Designing a minibinder against ribosome assembly factor mrt4

A lysine on a helix of ribosome assembly factor mrt4, from Rhodosorus marinus, offers a binder both a long hydrocarbon stalk to lean against and a charged tip for hydrogen bonds. It is the landmark of the site addressed here by a 66-residue minibinder. All structures and binding effects below are estimates from computation, and only experiments could confirm them.

Target sequence: MPRSKRDRRVTLAKAGKKVLTRDVKSKIVDEIRGAVDRYGNAYVLEIENSRNELLNNARSVFKNSKFYFGRNQICKVALGVDTSSEYADGISEIGKHLSGQTCLLFTDRDFETVKSDLQSCEDTTFARSGFVSSEKVVIEKGKLEEFKVSQEAHLRELGLPVSIVKGDVVLLADYTVCTEGETLTPEKAKLLEHRGIQMAVFKLTPICCWKKDEGFELLR

Starting binder sequence: QSSKEIFRDILFEFLRNYSSDESFEDFLQKFEREMGKNGVELTDQMIDAVAEMWNFFNSDEDDDDQ

Structure prediction before any mutation:
Amino acid sequence: MPRSKRDRRVTLAKAGKKVLTRDVKSKIVDEIRGAVDRYGNAYVLEIENSRNELLNNARSVFKNSKFYFGRNQICKVALGVDTSSEYADGISEIGKHLSGQTCLLFTDRDFETVKSDLQSCEDTTFARSGFVSSEKVVIEKGKLEEFKVSQEAHLRELGLPVSIVKGDVVLLADYTVCTEGETLTPEKAKLLEHRGIQMAVFKLTPICCWKKDEGFELLR
Amino acid sequence: QSSKEIFRDILFEFLRNYSSDESFEDFLQKFEREMGKNGVELTDQMIDAVAEMWNFFNSDEDDDDQ
Repeated sequence: MPRSKRDRRVTLAKAGKKVLTRDVKSKIVDEIRGAVDRYGNAYVLEIENSRNELLNNARSVFKNSKFYFGRNQICKVALGVDTSSEYADGISEIGKHLSGQTCLLFTDRDFETVKSDLQSCEDTTFARSGFVSSEKVVIEKGKLEEFKVSQEAHLRELGLPVSIVKGDVVLLADYTVCTEGETLTPEKAKLLEHRGIQMAVFKLTPICCWKKDEGFELLR
Repeated sequence: QSSKEIFRDILFEFLRNYSSDESFEDFLQKFEREMGKNGVELTDQMIDAVAEMWNFFNSDEDDDDQ
């Protein structure tokens, strides 16, 4: 087909989605292209278990570098969608890897330094809905002293078989929150958070890079 | 200046400045005319890239990959 298809069928109303104007998109594209000109290297990184505070920590670890989080389609357009439209020779190839939970990092640091610095950003965090549990978690029956009576209805909404007994929140039976290999629901993720269990690990993993003097390289 | 460089430079100037009331067909016709003035004939691959970029800039929807 001589024209790229635009799939209007996937344009659904998405409450709370940020909408960018053409002028804003154009400015961001210019900024990304400026980064291509300014830095020697561009990396595509896979993001696991992201949280805003951990992403901000990664930015502070990478002083004099530039991250683009949450901008994968804008980044692809800025780099070029194919070899005919690429902004610099070979750079469109890394754009093909900007899908899913990924980001773009511009830096003058060499790969050994990038790898070490990314490892220093790793940290534990709370799992979200959709996370595949790494362990079995059980809450034993009995008085739940950490919760107030006012929280009893919320705990019931999350699926805990609790009741108020003599002014206390009491779990009426042992409750298995999750098992190893189970995909967490929003309710189960919230229960793990209430229990202070951080089973997820935030990681940034290099997928590929582009270097001004060497071009594209797959890093996996 | 190579044909590839001409294509990139002119395409992005068009994407920055096109009228919001303009259809893709009108945009493409004007762009093809300008490329022709520079001695460049658009391939089907180039037209597909133009359409993809135009759709992105003309879309109200944000980036869904994050």

That lysine is the target's K25. Nearby, target V29, I74, V77 and V81 provide nonpolar surface, and a polar target loop runs from D82 to Y87. In the starting binder, helix 1 sets K4, F7 and R8 against this loop, F12 against target V29 and R33, and R16 opposite target D30. Helix 3 brings M53, F56 and F57 to the nonpolar surface, and an acidic tail follows. Every mutation is in the binder, and each mutant is built from and compared with the best design so far.

1. What does R16N+S20K+D62V do to the starting design? It is predicted to be neutral, so the start remains the best design so far. In helix 1, N16 trades the arginine's salt bridge with target D30 for a hydrogen bond to target S26. Loop position 20 only grazes target R22 as either serine or lysine, and tail position 62 moves from target K18 to K17. The tail also gains backbone hydrogen bonds to target K18 and L20 while losing contact with R71 and Q73, so gains and losses may cancel.

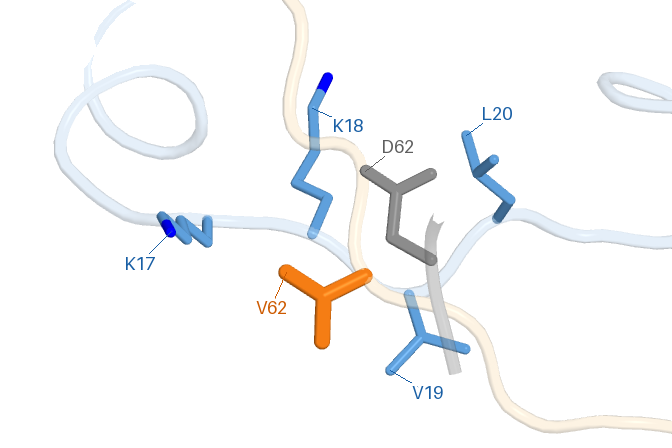
D62V near target K17, K18, V19 and L20, with the old side chain gray, the new one orange and target residues blue. Each close-up shows one of several predicted models, with close polar atoms joined by dashes; the text counts only contacts that most of the models share.

2. How does F7L+F12H+D44E fare? This mutant is predicted to be deleterious and is dropped. The F7 ring lay against target S84 and S85, which the smaller leucine hardly reaches. H12 hydrogen bonds to target D30 and R33 but gives up the phenylalanine's packing with V29. Position 44, in helix 3, has no stable target contact either way. The pose shifts, and lost packing along helix 1 is a plausible cause of the decline.

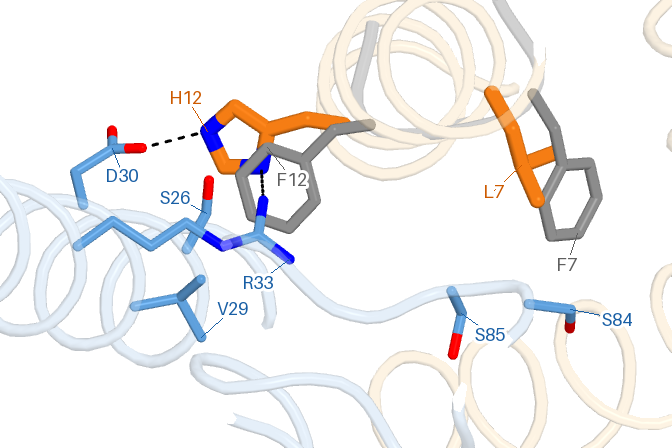
F12H and F7L with target V29, D30, R33, S84 and S85.

3. What happens with E61Y+D65Q in the tail? The pair is predicted to be beneficial and becomes the best design so far. E61 only brushed target K25, whereas Y61 rests against target Q73 and forms a backbone hydrogen bond with target L20. Position 65 stays free of lasting contact, while binder D63 gains a salt bridge to target R71. A better seated tail may explain the gain, though neither mutation is tested alone.

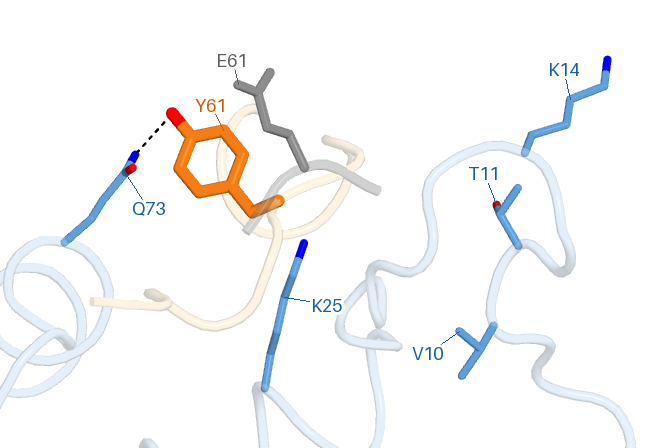
E61Y with target K14, K25 and Q73.

4. What is the effect of F7L+R16D? It is predicted to be strongly deleterious, and the mutant is discarded. No reliable binding arrangement emerges, so only the old contacts offer clues. Leucine again replaces the ring beside target S84 and S85, and aspartate would put a negative charge where arginine paired with target D30. Repulsion could therefore compound weaker packing.

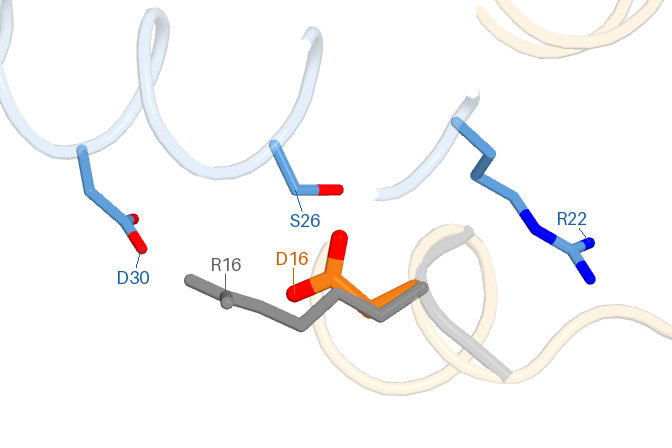
R16D laid onto the earlier design's pose, with target R22, S26 and D30.

5. How does R16Q+E22I compare? The change is predicted to be deleterious and is not kept. Q16 replaces the salt bridge to target D30 with hydrogen bonds to S26 and D30, and loop position 22 has no regular partner before or after. The tail loses its contact with target V19 and its salt bridge to target R71. Since N16 was tolerated in mutant 1, the missing charge at position 16 is unlikely to be the whole explanation.

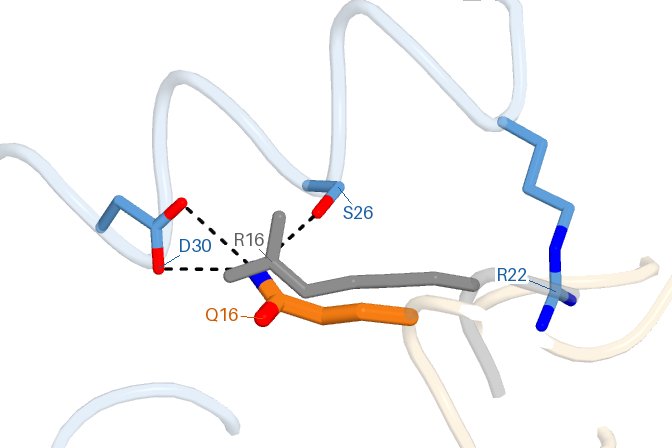
R16Q with target R22, S26 and D30.

6. What comes of F7T+A49Q? A strongly deleterious effect is predicted, with no dependable model of the complex, and both mutations are dropped. Threonine is probably too short to cover target S84 and S85 as F7 does. A49, in helix 3, sits just within reach of target V81, D82, S84 and S85, where glutamine might crowd the loop. Either change could be responsible.

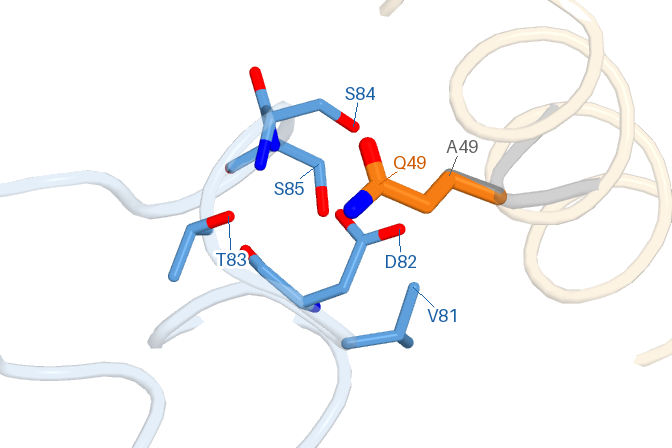
A49Q laid onto the earlier design's pose, with the target loop from V81 to S85.

7. Where does R8K+R16A+Q66R lead? This mutant is predicted to be strongly deleterious and is set aside. K8 preserves the arginine's packing and hydrogen bond with target Y87, and the previously unengaged last residue now hydrogen bonds through its backbone to target R59. A16 loses the salt bridge to target D30 and scarcely meets target D23 and S26. Having no polar side chain here may be costly, but the contacts do not fully explain so large a drop.

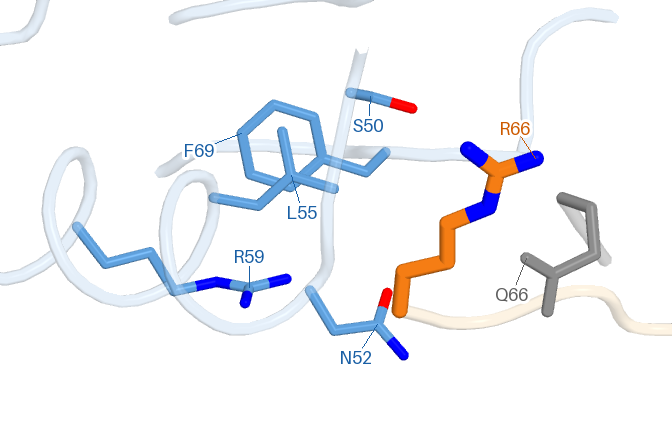
Q66R, with the old binder laid onto the new pose, near target N52, L55, R59 and F69.

8. What does F12I+F56L+D63R bring? It is predicted to be beneficial, and all three mutations enter the best design so far. I12 retains target V29 and touches R33 in place of S26 and D30. In helix 3, L56 keeps target Q73 and V77 and adds K76, giving up the phenylalanine's contacts with K25 and I74. R63 leaves target L20 and R71 to lie along K17. The pose shifts, and binder R16 switches its salt bridge from target D30 to D23. The smaller nonpolar side chains may let the helices settle better, although the credit cannot be divided.

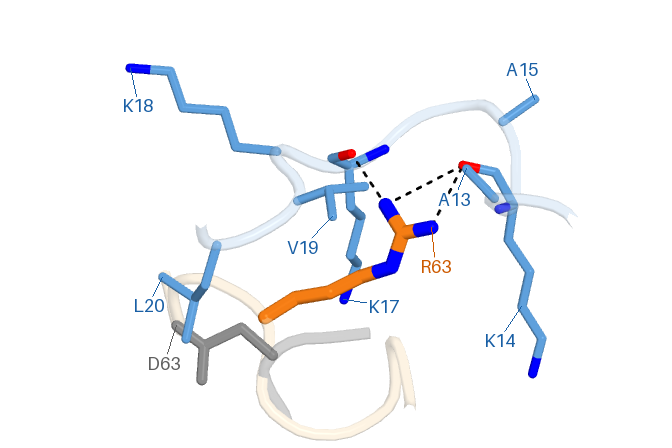
D63R with target K17, K18, V19 and L20.

9. How does Q45M+L56F turn out? The prediction is strongly deleterious, so Q45 and L56 stay. In helix 3, methionine still lies against target D82 and S84 but cannot make the glutamine's hydrogen bonds to D82 and T83. F56 regains target K25 and I74, yet the pose shifts and binder M53 loses target V81. Phenylalanine served in earlier designs, so the penalty may reflect the lost hydrogen bonds, a poorer fit of the ring in this background, or both.

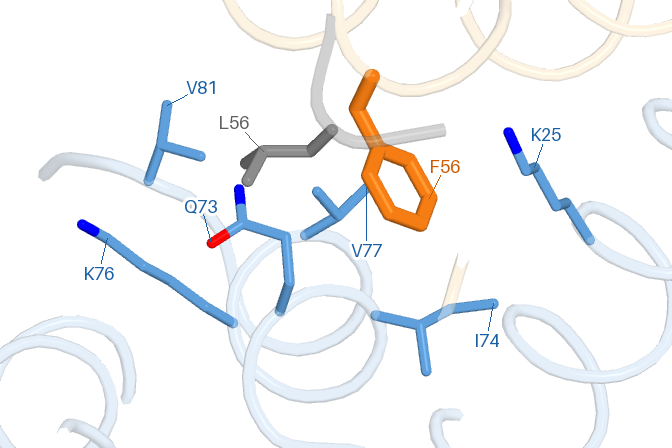
L56F with target K25, Q73, I74, K76, V77 and V81.

10. What follows from R16Y+L56V? These mutations are predicted to be neutral and are not carried forward. Y16 gives up the salt bridge to target D23, but spreads over S26, V29 and D30 and hydrogen bonds to D30 and the S26 backbone. V56 keeps target Q73 and V77, exchanges K76 for I74, and adds a backbone hydrogen bond to K25. With a shifted pose, the site appears to accept these substitutes together.

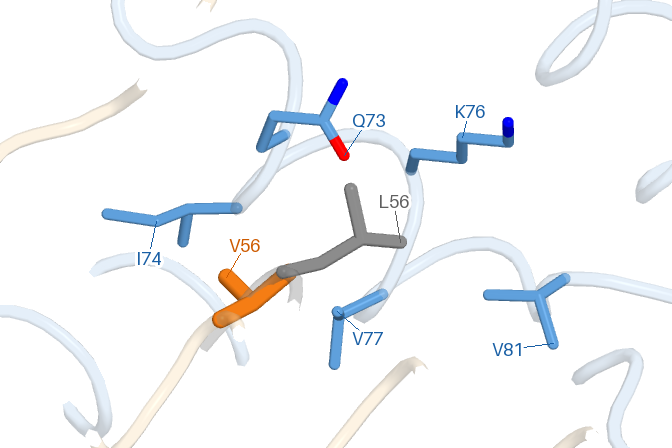
L56V with target Q73, I74, K76, V77 and V81.

11. What difference does I12M+D60P make? The combination is predicted to be beneficial and is adopted as the best design so far. M12 stays on target V29 while losing R33, and P60, early in the tail, has only a faint contact with target V19, where aspartate had rested. These contacts do not explain the gain. Flexible methionine might fit more comfortably, or proline might stiffen the tail usefully.

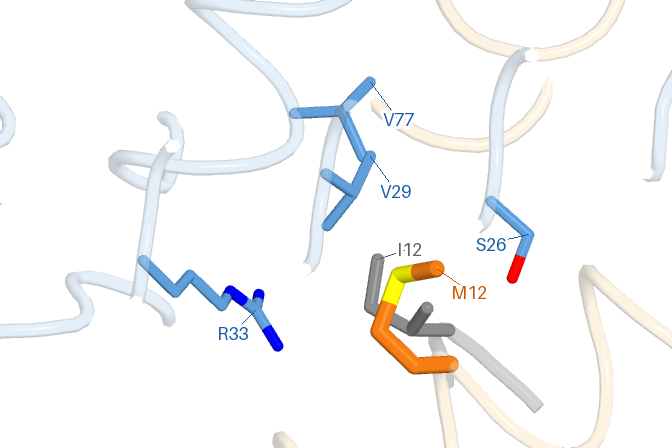
I12M with target S26, V29, R33 and V77.

12. How does the binder respond to R8E+D44Q+A51E? The mutant is predicted to be strongly deleterious and is rejected. R8 lay along target S85 and Y87 and hydrogen bonded to the E86 backbone. The binder now takes a different pose, with E8 paired to target K27 but close to the like charge of D23. Helix 3 positions 44 and 51 make no lasting contact in either design, which points tentatively to the charge reversal beside the acidic loop.

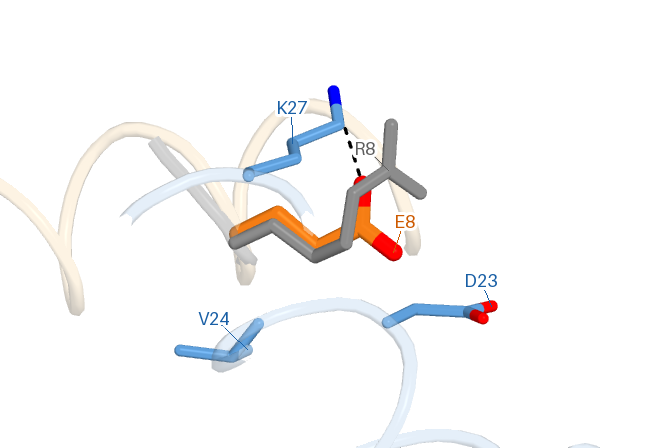
R8E, with the old binder laid onto the new pose, near target D23, V24 and K27.

13. What about P60N+Q65H? This pair is predicted to be strongly deleterious, yields no credible bound structure and is dropped. P60 had only skimmed target V19, and Q65 had no steady partner, so direct contacts offer little explanation. The tail's shape may matter, though earlier designs managed with aspartate at both positions.

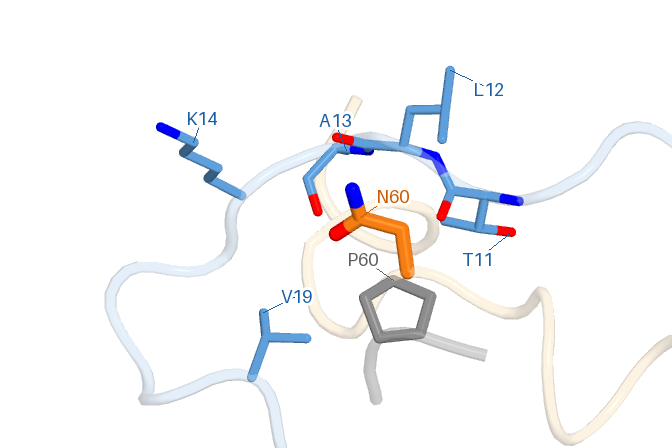
P60N laid onto the earlier design's pose, with target A13, K14 and V19.

14. What results from F7Y+M12R+D62N? The outcome is predicted to be strongly deleterious, with no trustworthy pose, and nothing is retained. Tyrosine adds a hydroxyl to the ring beside target S84 and S85. Arginine would bring charge to target V29, near the positive R33. D62 had lain against target R71 and I74 and hydrogen bonded to the backbone of Q73 and I74, a role that neutral asparagine may fill less well. Any of these could contribute.

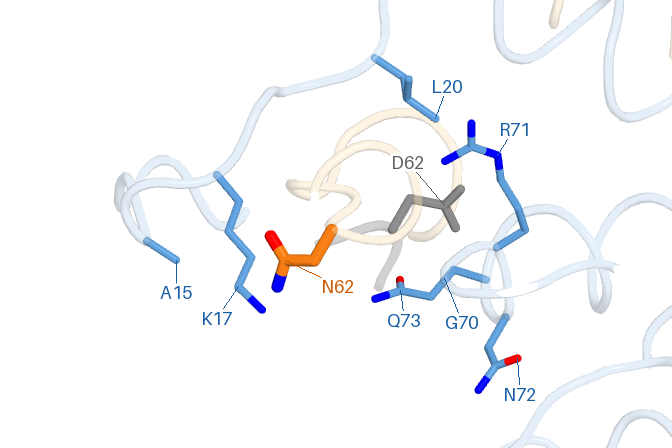
D62N laid onto the earlier design's pose, with target G70, R71, N72 and Q73.

15. How is K4P+M12Q received? It too is predicted to be strongly deleterious and is discarded, with the binder's placement left uncertain. K4 formed a salt bridge with target E86 and a hydrogen bond to the T83 backbone. Proline can supply neither and may disturb the start of helix 1, while glutamine is probably a poorer partner than methionine for nonpolar target V29.

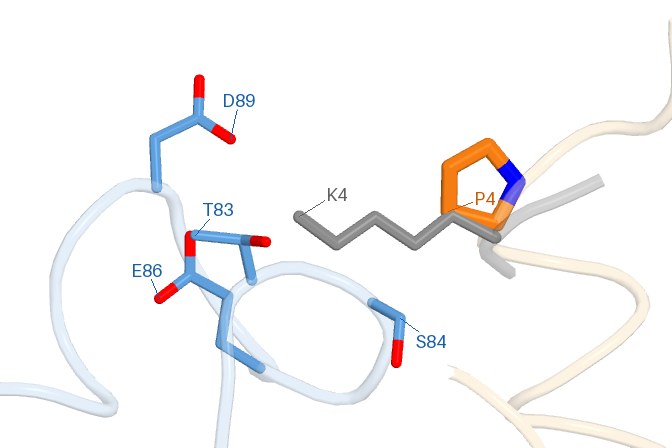
K4P laid onto the earlier design's pose, with target T83, S84, E86 and D89.

16. What does F7D+R8F do? A strongly deleterious effect is predicted, without a convincing complex, so the best design so far stands. Aspartate would replace the ring at target S84 and S85 with a negative charge near E86. Phenylalanine at position 8 cannot make the arginine's hydrogen bond to the E86 backbone. Together they probably loosen the hold of helix 1 on this loop.

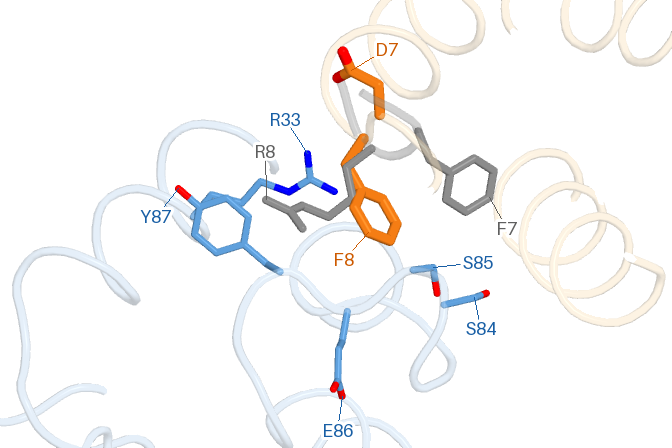
R8F and F7D laid onto the earlier design's pose, with target S84, S85, E86 and Y87.

The best design overall is mutant 11, which differs from the start by F12M+F56L+D60P+E61Y+D63R+D65Q. It is predicted to bind far better than the start, and its interface is modelled with confidence.

Final binder sequence: QSSKEIFRDILMEFLRNYSSDESFEDFLQKFEREMGKNGVELTDQMIDAVAEMWNLFNSPYDRDQQ

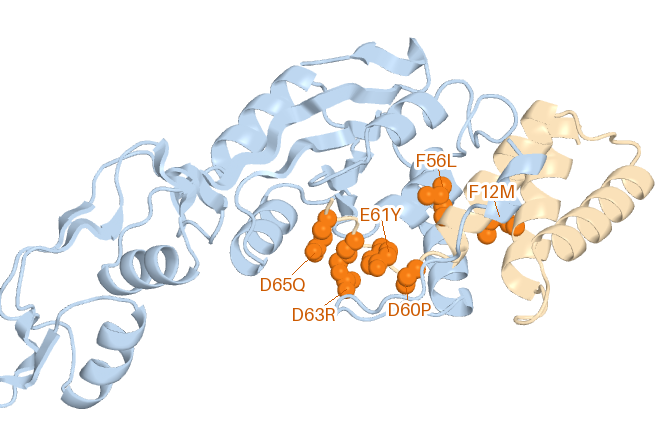
The whole final complex, with the target pale blue, the binder pale orange and side chains that differ from the start as orange spheres.

What does this target want from a binder? Because mutations always came in groups, preferences at single positions are inferences. Along the target's D82 to Y87 loop, the predictions favor positive side chains at binder positions 4 and 8, phenylalanine at 7, a hydrogen-bonding glutamine at 45 and a small residue at 49. Against target V29, they favor a nonpolar residue such as methionine at 12. Near target S26, position 16 seems to need a side chain that can hydrogen bond: arginine is retained, and asparagine and tyrosine appear in neutral mutants, although glutamine appears in a deleterious one.

Around target V77 and V81, the favored design uses M53, F57 and an aliphatic residue at 56, either leucine or possibly valine. The binder's backbone takes hydrogen bonds from target R22 at position 18 and from target K25 at 57 and 59. The favored tail is less acidic than at the start and contains P60 and Y61, but keeps D62 against the backbone of target Q73 and I74. The predictions argue against replacing F7, putting polar or charged side chains at 12, removing the hydrogen bonds of K4 or Q45, and placing negative charges at 7, 8 or 16, where the target has acidic residues nearby.